**Mutation notebook: a three-helix face against a phosphatase-domain surface**

The surface covered by the binder was a patch of mostly loops edged by helices, rich in tyrosine and dotted with both acidic and basic side chains. It belonged to a phosphotyrosine protein phosphatase I domain-containing protein, from a family that removes phosphate from tyrosines. The binder was an 87-residue minibinder.

Target sequence: MSGKTSVLFVCLGNICRSTMAEGTFRDLVKKEPAYQEKIGRIDSCGTGAYHVGDEPDDRTMSTLEANGITDYTHAARKFSPKDFDTFDYIFAMDKSNLSDLQRLQRQKPDSKAKVMLYGEYSGKGKAEVVTDPYYGGRDGFSKAYEQCMRFGKEFLKEIVDGEE

Starting binder sequence: MEELLKKYANSPHFKYFKKEVRVLENYQKKVGSSEEGDEEFMRTARIRLAYFMRAAEGGDDDDESYYLDFAFSDEGEELLKELLKRV

Predicted starting complex, target first:
Amino acid sequence: MSGKTSVLFVCLGNICRSTMAEGTFRDLVKKEPAYQEKIGRIDSCGTGAYHVGDEPDDRTMSTLEANGITDYTHAARKFSPKDFDTFDYIFAMDKSNLSDLQRLQRQKPDSKAKVMLYGEYSGKGKAEVVTDPYYGGRDGFSKAYEQCMRFGKEFLKEIVDGEE
Amino acid sequence: MEELLKKYANSPHFKYFKKEVRVLENYQKKVGSSEEGDEEFMRTARIRLAYFMRAAEGGDDDDESYYLDFAFSDEGEELLKELLKRV
């Protein structure tokens, strides 16, 4: 019984954005003993099942590797209602992810998990979404990496460093 | 509708939309059709439409609600059905 905070990242397919968030967050926690003592389970999943069993998108993995994160692996999985019991924070990448999670949470009246946009931890005074980079948009996977790093740092600052 | 369909069917981003629809179709064939599965297919396809439209328009993070609202409207459903004929 560690009293540790467990964190889940959720997007649609669990191959691009939520795996970027998980990979970056695991790296942030791995590098700091204080974070390791405070953070418990770290995982990601998708609101859709159509990529279940797949590895992350090659572009997600390439982006993580280019930034020195070389030990991340994952097999896509679908969000399960049991995740509301396992995780303290369930971070949606965008508003459609959030809407799906909120609908599912209404079906579980004793749920204590905090469901919110990851980008509420934007550090810029305005919440952000992590836009699906799959379509080859200009800001693509590099933007998702920068966002996930920034959000993760802000979250960890609040829950680990920011004891009041 | 004809102007919207022409715009998005001719977008260079349409090839990525088609690829994701094929992945979704292949998954549905693998697990078998059901009423629940057909509804999930359409919901996922509407979300993919919103992502595609945003990419094609060069929209930023603030535009997500607009594209999602459109994708779940009657007009968005009509556009989706027409685009699916071209997948």
């Amino acid at each position: 019984m560690s009293g540790k905070t467990s964190v889940l990242f959720v997007c649609l397919g669990n191959i691009c954005r939520s795996t970027m968030a998980e990979g970056t967050f695991r790296d942030l926690v791995k590098k700091e003993p204080a974070y390791q003592e405070k953070i418990g389970r770290i995982d990601s999943c998708g609101t859709g099942a159509y990529h279940v069993g797949d590895e992350p998108d090659d572009r997600t993995m390439s982006t993580l590797e280019a930034n020195g994160i070389t030990d991340y692996t994952h097999a896509a999985r679908k969000f399960s209602p049991k995740d509301f019991d396992t995780f303290d924070y369930i971070f949606a990448m965008d508003k459609s992810n959030l809407s799906d999670l909120q609908r599912l949470q209404r079906q579980k009246p004793d749920s204590k998990a905090k469901v919110m946009l990851y980008g509420e931890y934007s550090g810029k005074g305005k919440a952000e979404v992590v836009t699906d980079p799959y379509y080859g948009g200009r800001d693509g996977f590099s933007k998702a990496y920068e966002q996930c790093m920034r959000f993760g740092k802000e979250f960890l600052k609040e829950i680990v460093d920011g004891e009041e | 509708m004809e102007e919207l369909l022409k715009k998005y069917a001719n977008s260079p981003h349409f090839k990525y939309f088609k690829k994701e629809v094929r992945v979704l179709e292949n998954y549905q064939k693998k697990v078998g059709s059901s009423e629940e599965g057909d509804e999930e297919f359409m919901r996922t396809a509407r979300i993919r439409l919103a992502y595609f439209m945003r990419a094609a328009e060069g929209g930023d993070d603030d535009d997500e609600s607009y594209y999602l609202d459109f994708a779940f409207s009657d007009e968005g459903e009509e556009l989706l059905k027409e685009l699916l004929k071209r997948v």

All structures and binding outcomes here came out of a model; none was measured at the bench.

The binder's helix 2 lay over the target's Tyr50, Tyr134 and Tyr135. Helix 3 ran beside it, reaching the target's Leu12, Asp94, Asp100 and Asp132, and helix 4 sat by the target's Lys95 and Ser96. Each design below was made from the baseline, meaning the best design so far, and replaced it only if predicted to bind better.

Design 1. The mutation was R54L. Arg54, on the binder's helix 3, had packed against the target's Thr131. R54L was worth a look, because it was predicted to impair binding to the target severely. The baseline stayed. The model gave no clear placement for Leu54, so the contacts could not explain the drop; a greasy side chain in place of a charged one may simply have suited this polar spot poorly.

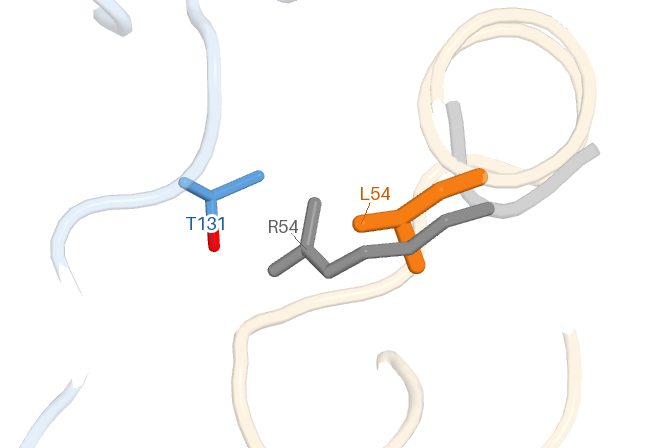
Close-up of R54L with the target's Thr131; old side chain gray, new one orange, target residues blue. These views use one predicted model apiece and draw its polar contacts as dashes; some don't hold up in repeat predictions, and the text doesn't count them.

Design 2. The mutation was E64R, at the start of the binder's helix 4. Glu64 had hydrogen-bonded to the backbone of the target's Lys95 and Ser96 and packed on Asp94 and Lys95, despite sitting near Asp94's like charge. Following E64R, the binder was predicted to bind the target far less tightly, and the baseline was kept. Arg64 had no reliable modelled position. Its positive charge near Lys95 may have been unwelcome, though Asp94 close by should have favored it, so the cause stayed open.

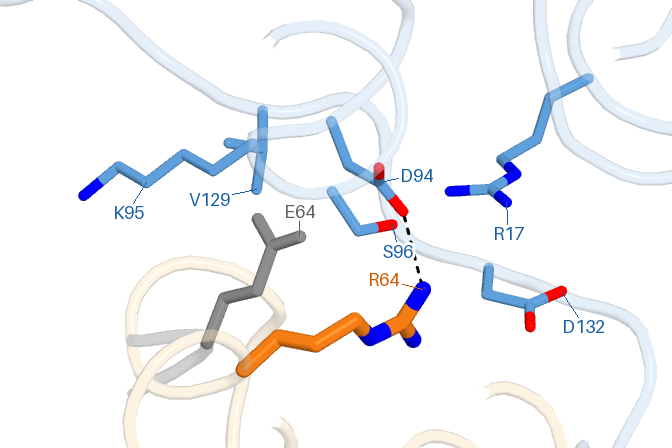
Close-up of E64R with the target's Arg17, Asp94, Lys95, Ser96, Val129 and Asp132.

Design 3. Two mutations came together, E20F + E64Q. Glu20, on helix 2, had packed on the target's Tyr134 and hydrogen-bonded to it; Glu64 had held the Lys95 and Ser96 backbone. Let's talk about E20F + E64Q: the pair was predicted to hurt binding to the target badly. The baseline did not change. Neither new side chain was placed with confidence. Phe20 could not have kept a side-chain hydrogen bond to Tyr134, a plausible part of the loss, but the pair alone could not divide the blame.

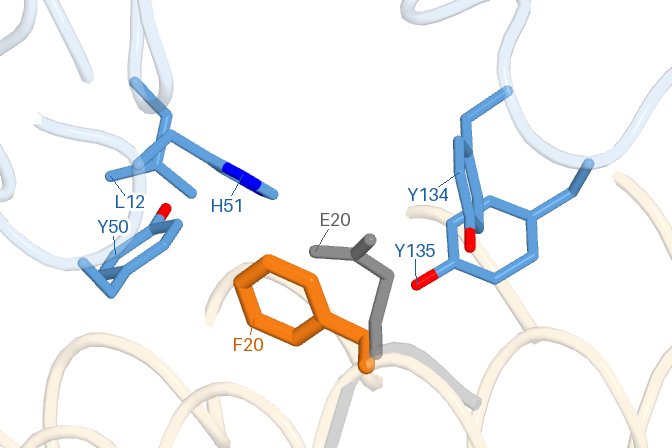
Close-up of E20F with the target's Leu12, Tyr50, His51, Tyr134 and Tyr135.

Design 4. The mutations were R43F + A55G, both on helix 3. Arg43 had formed a salt bridge with the target's Asp100, with the like-charged Arg103 close by, and Ala55 had packed on Tyr135. R43F + A55G was worth a look, because it was predicted to impair binding to the target strongly. The baseline remained. Both new residues were left without a trustworthy position. Phe43 carried no charge to pair with Asp100, and Gly55 offered no side chain to Tyr135; either could have contributed.

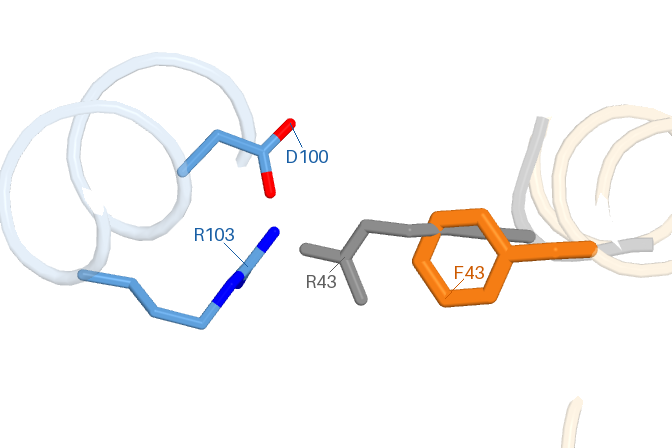
Close-up of R43F with the target's Asp100 and Arg103.

Design 5. The mutations were F17Y + E64F. Phe17, on helix 2, had made only marginal contact with the target's Tyr135, whereas Glu64 had its hydrogen bonds to the backbone of Lys95 and Ser96. Following F17Y + E64F, the binder was predicted to bind the target much less tightly, so the baseline stood. The modelled positions of both new residues were uncertain. Phe64 had no polar group to replace those hydrogen bonds, which may have mattered, although F17Y was not tested apart from it.

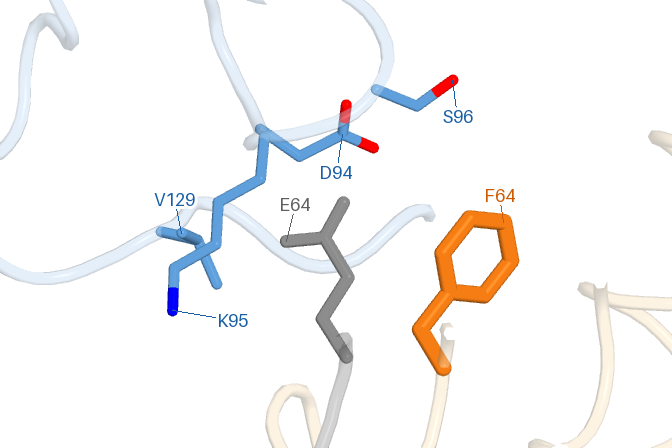
Close-up of E64F with the target's Asp94, Lys95, Ser96 and Val129.

Design 6. The mutation was E64Q alone, again replacing the Glu64 that bonded to the backbone of the target's Lys95 and Ser96 and packed on Asp94 and Lys95. Let's talk about E64Q: it was predicted to leave binding to the target about unchanged. The baseline was not replaced. Gln64 kept the packing and the hydrogen bond to Lys95's backbone, lost the one to Ser96's, and gained one to Asp94. Similar size and preserved polarity probably let the losses and gains cancel.

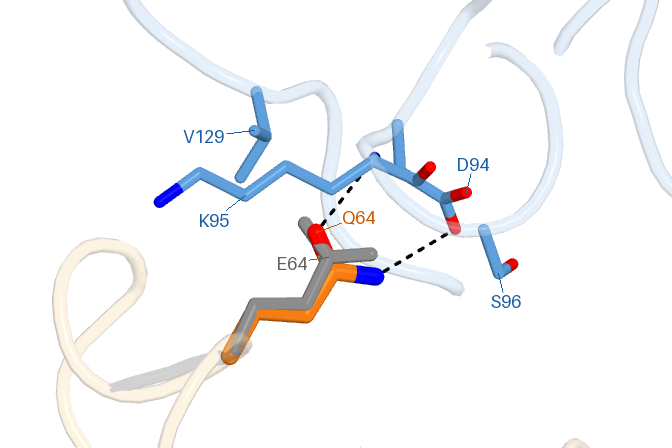
Close-up of E64Q with the target's Asp94, Lys95, Ser96 and Val129.

Design 7. The mutation was E20Q, at the helix 2 position where Glu20 had packed on and hydrogen-bonded to the target's Tyr134. E20Q was worth a look, because it was predicted to impair binding to the target. The baseline was retained. Gln20's position was not settled by the model. Since glutamine is nearly the same size and can still hydrogen-bond, the negative charge itself may have counted here.

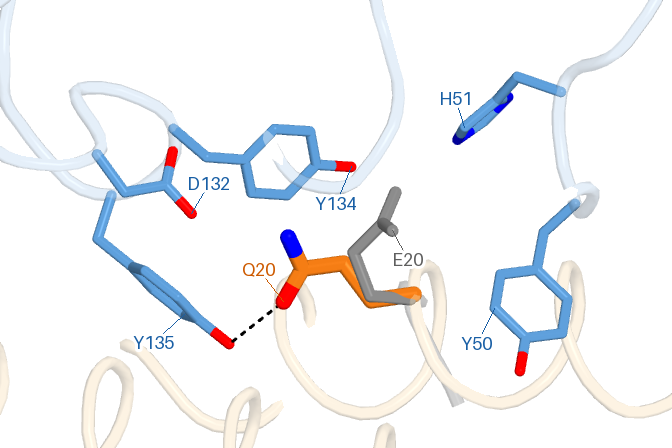
Close-up of E20Q with the target's Tyr50, His51, Asp132, Tyr134 and Tyr135.

Design 8. The mutations were R43L + S65V. Arg43 had its salt bridge with the target's Asp100, and Ser65, on helix 4, had hydrogen-bonded to Lys95. Following R43L + S65V, the binder was predicted to bind the target less tightly, and the baseline held. Leu43 made no lasting contact with the target and Val65 only grazed Lys95. Elsewhere, His13 exchanged packing on Tyr135 for a hydrogen bond to its backbone, Arg48 gained packing on Tyr135, and Ile47 and Tyr51 each lost a contact with Ser96. Two polar links had given way to greasy side chains, a likely but unseparated cause.

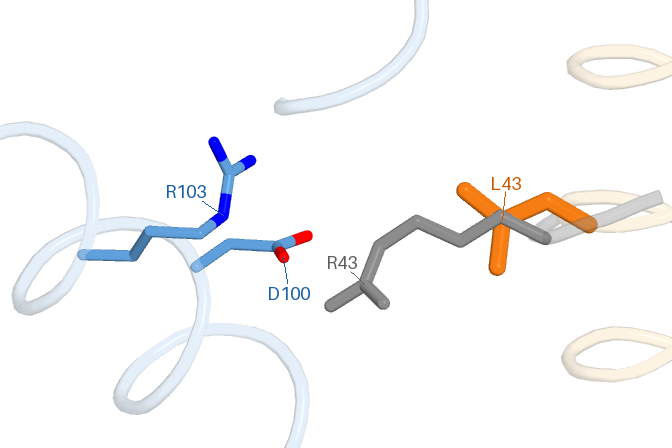
Close-up of R43L with the target's Asp100 and Arg103.

Design 9. The mutation was E20R, which reversed the charge of the residue bonded to the target's Tyr134. Let's talk about E20R: it was predicted to hurt binding to the target greatly. The baseline stayed in place. No dependable position emerged for Arg20. The reversed charge and greater length both offered possible reasons.

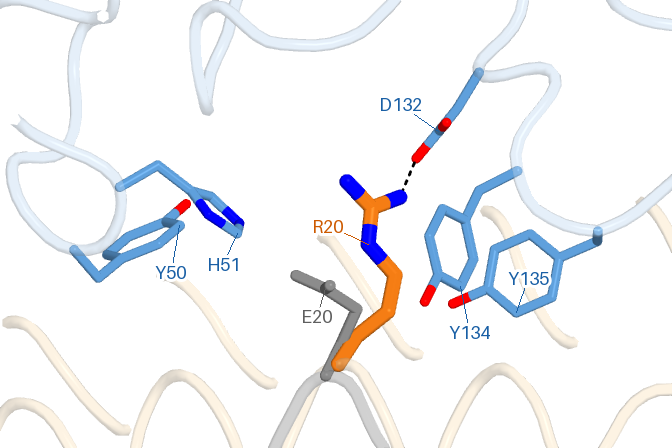
Close-up of E20R with the target's Tyr50, His51, Asp132, Tyr134 and Tyr135.

Design 10. The mutation was R43N, on its own, at the position that had paired with the target's Asp100 near Arg103. R43N was worth a look, because it was predicted to impair binding to the target. The baseline was unchanged. Asn43 could not be placed confidently, but it was shorter than arginine and uncharged, so it could not have kept the salt bridge with Asp100.

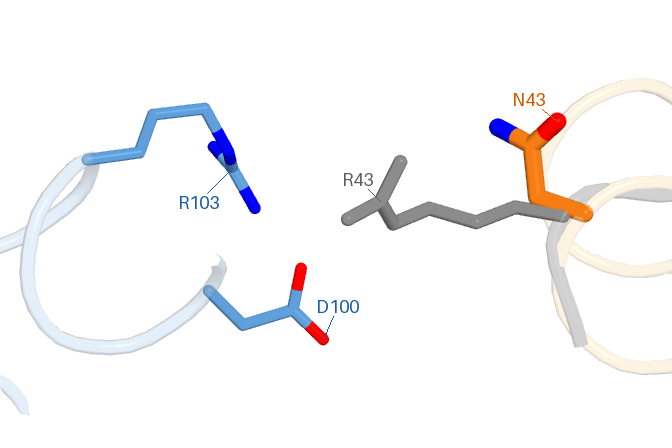
Close-up of R43N with the target's Asp100 and Arg103.

Design 11. The mutations were R48I + E57D, both on helix 3. Arg48 had packed on the target's Leu12, hydrogen-bonded to Tyr50, formed a salt bridge with Asp132, and bonded through its own backbone to Tyr135. Glu57 had made no steady contact. Following R48I + E57D, the binder was predicted to bind the target far more tightly, and this design became the new baseline. Ile48 now packed on Tyr50 and Tyr135, while Asp57 still touched nothing steadily. Glu20 gained packing on and a hydrogen bond to Tyr50, and His13 took up a hydrogen bond to Tyr135's backbone in place of packing. Ile47 and Tyr51 each lost a contact with Ser96. A greasy side chain between two aromatic rings may have outweighed the lost salt bridge, though the two mutations were never separated.

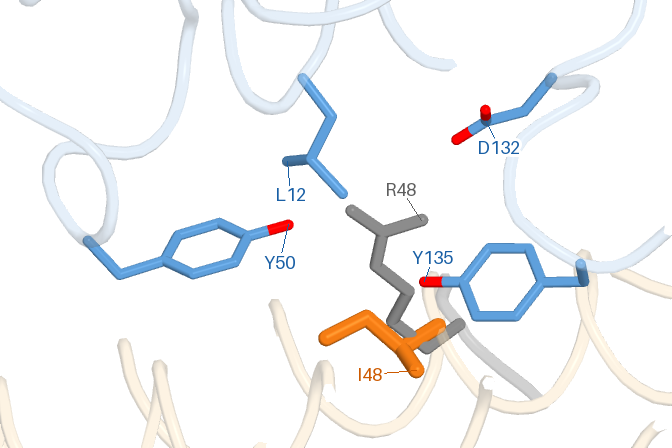
Close-up of R48I with the target's Leu12, Tyr50, Asp132 and Tyr135.

Design 12. The mutations were Y16V + F52I. Tyr16, on helix 2, had packed on the target's Tyr134 and Tyr135, and Phe52, on helix 3, on Tyr135. Let's talk about Y16V + F52I: together they were predicted to hurt binding to the target. The baseline from design 11 remained. Val16 and Ile52 still packed on the same tyrosines, and Ile47, Tyr51 and Ser65 gained contacts with Ser96 or Lys95. However, His13 lost its hydrogen bond to Tyr135's backbone and Glu20 its packing on Tyr50 and His51. Smaller, non-aromatic side chains probably covered the tyrosines less well.

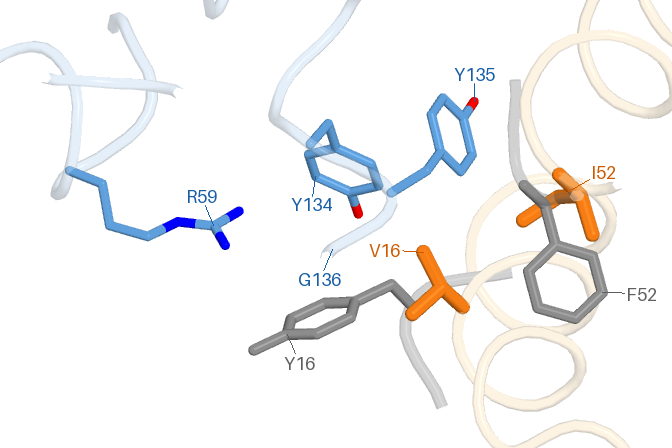
Close-up of Y16V and F52I with the target's Arg59, Tyr134, Tyr135 and Gly136.

Design 13. The mutation was A55S, at the helix 3 position where Ala55 had packed on the target's Tyr135. A55S was worth a look, because it was predicted to improve binding to the target, and it became the new baseline. Ser55 kept the packing and added side-chain hydrogen bonds to the backbone of Tyr135 and Gly136. A small hydroxyl probably added polar contact without crowding the loop.

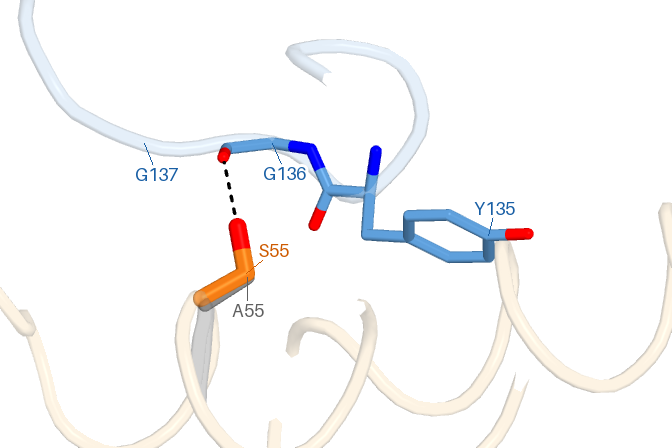
Close-up of A55S with the target's Tyr135, Gly136 and Gly137.

Design 14. The mutation was S65D, on helix 4, where Ser65 in the current baseline had only brushed the target's Lys95. Following S65D, the binder was predicted to bind the target about as tightly as the baseline, which was kept. Asp65 did form a salt bridge with Lys95. Pulling water away from two charged groups has a cost, which may have offset the gain.

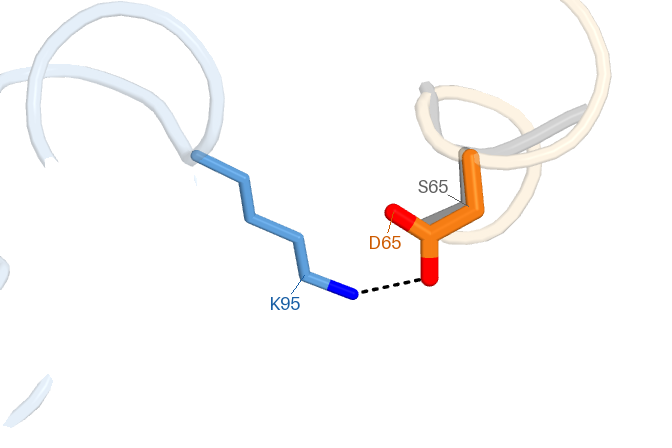
Close-up of S65D with the target's Lys95.

Design 15. The mutation was T44I, on helix 3, where Thr44 had packed on the target's Leu12 and Tyr50. Let's talk about T44I: it was predicted to make little difference to binding to the target. The baseline stood. Ile44 packed on the same two residues, and the binder's Arg43 gained a hydrogen bond to the backbone of the target's Thr47. The extra greasy bulk apparently found no new partner.

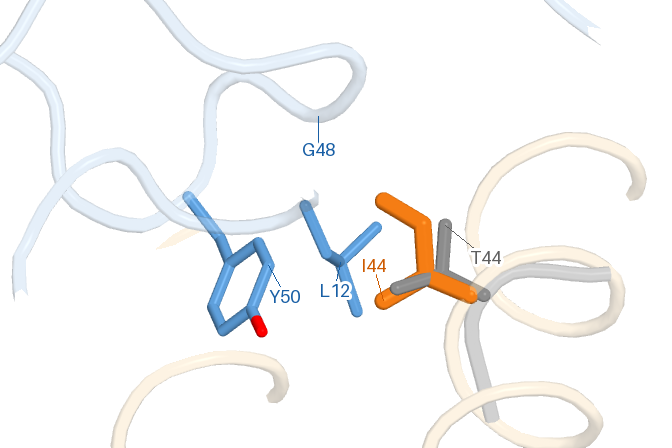
Close-up of T44I with the target's Leu12, Gly48 and Tyr50.

Design 16. The mutation was R54Q, where Arg54 had packed on the target's Thr131. R54Q was worth a look, because it was predicted to leave binding to the target much as it was. The baseline was not replaced. Gln54 hardly met Thr131, but the binder's Asp61 gained a hydrogen bond to that same threonine, which may have made up for it.

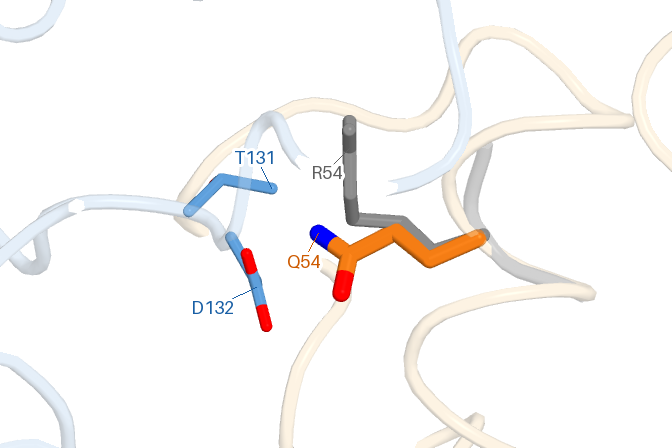
Close-up of R54Q with the target's Thr131 and Asp132.

The best design overall was therefore design 13, carrying R48I, E57D and A55S, and predicted to bind far better than the start.

Final binder sequence: MEELLKKYANSPHFKYFKKEVRVLENYQKKVGSSEEGDEEFMRTARIILAYFMRSADGGDDDDESYYLDFAFSDEGEELLKELLKRV

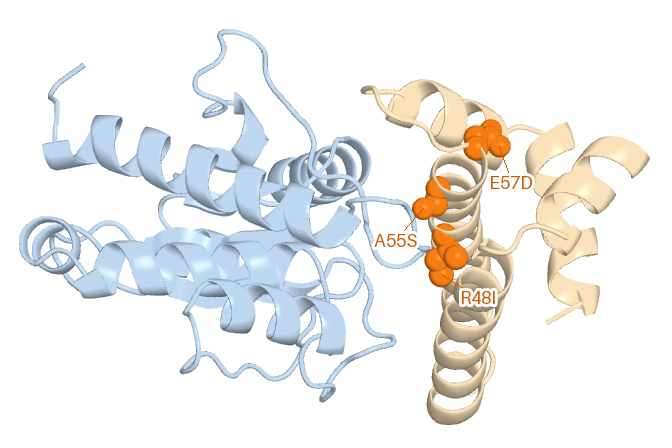
The whole final complex, target pale blue and binder pale orange, with side chains that differ from the start as orange spheres.

What this target wants from a binder, as far as the predictions go, is a snug cover for its tyrosines with polar groups at chosen points. Facing Tyr50 and Tyr135, they favor a greasy, medium-sized residue at position 48, with the doubt that R48I was tried only alongside E57D. Large aromatics at 16 and 52 are favored over smaller aliphatics, though those too were changed only as a pair. Position 55 favors serine, small enough to pack on Tyr135 and able to bond to the loop's backbone.

Charge matters at two places. Position 20 favors glutamate near Tyr50 and Tyr134: glutamine and arginine were each predicted to be worse, as was phenylalanine in a pair. Position 43 favors arginine opposite Asp100; asparagine alone was predicted to weaken binding, as were leucine and phenylalanine in pairs. Position 64 favors glutamate or glutamine beside the Lys95 backbone, and arginine is best avoided.

Other positions look more forgiving. Threonine and isoleucine were predicted to be equivalent at 44, as were serine and aspartate at 65, so a new salt bridge is no guarantee of a gain. At 54, arginine and glutamine both served in the later baseline, while leucine was predicted to be harmful in the starting design.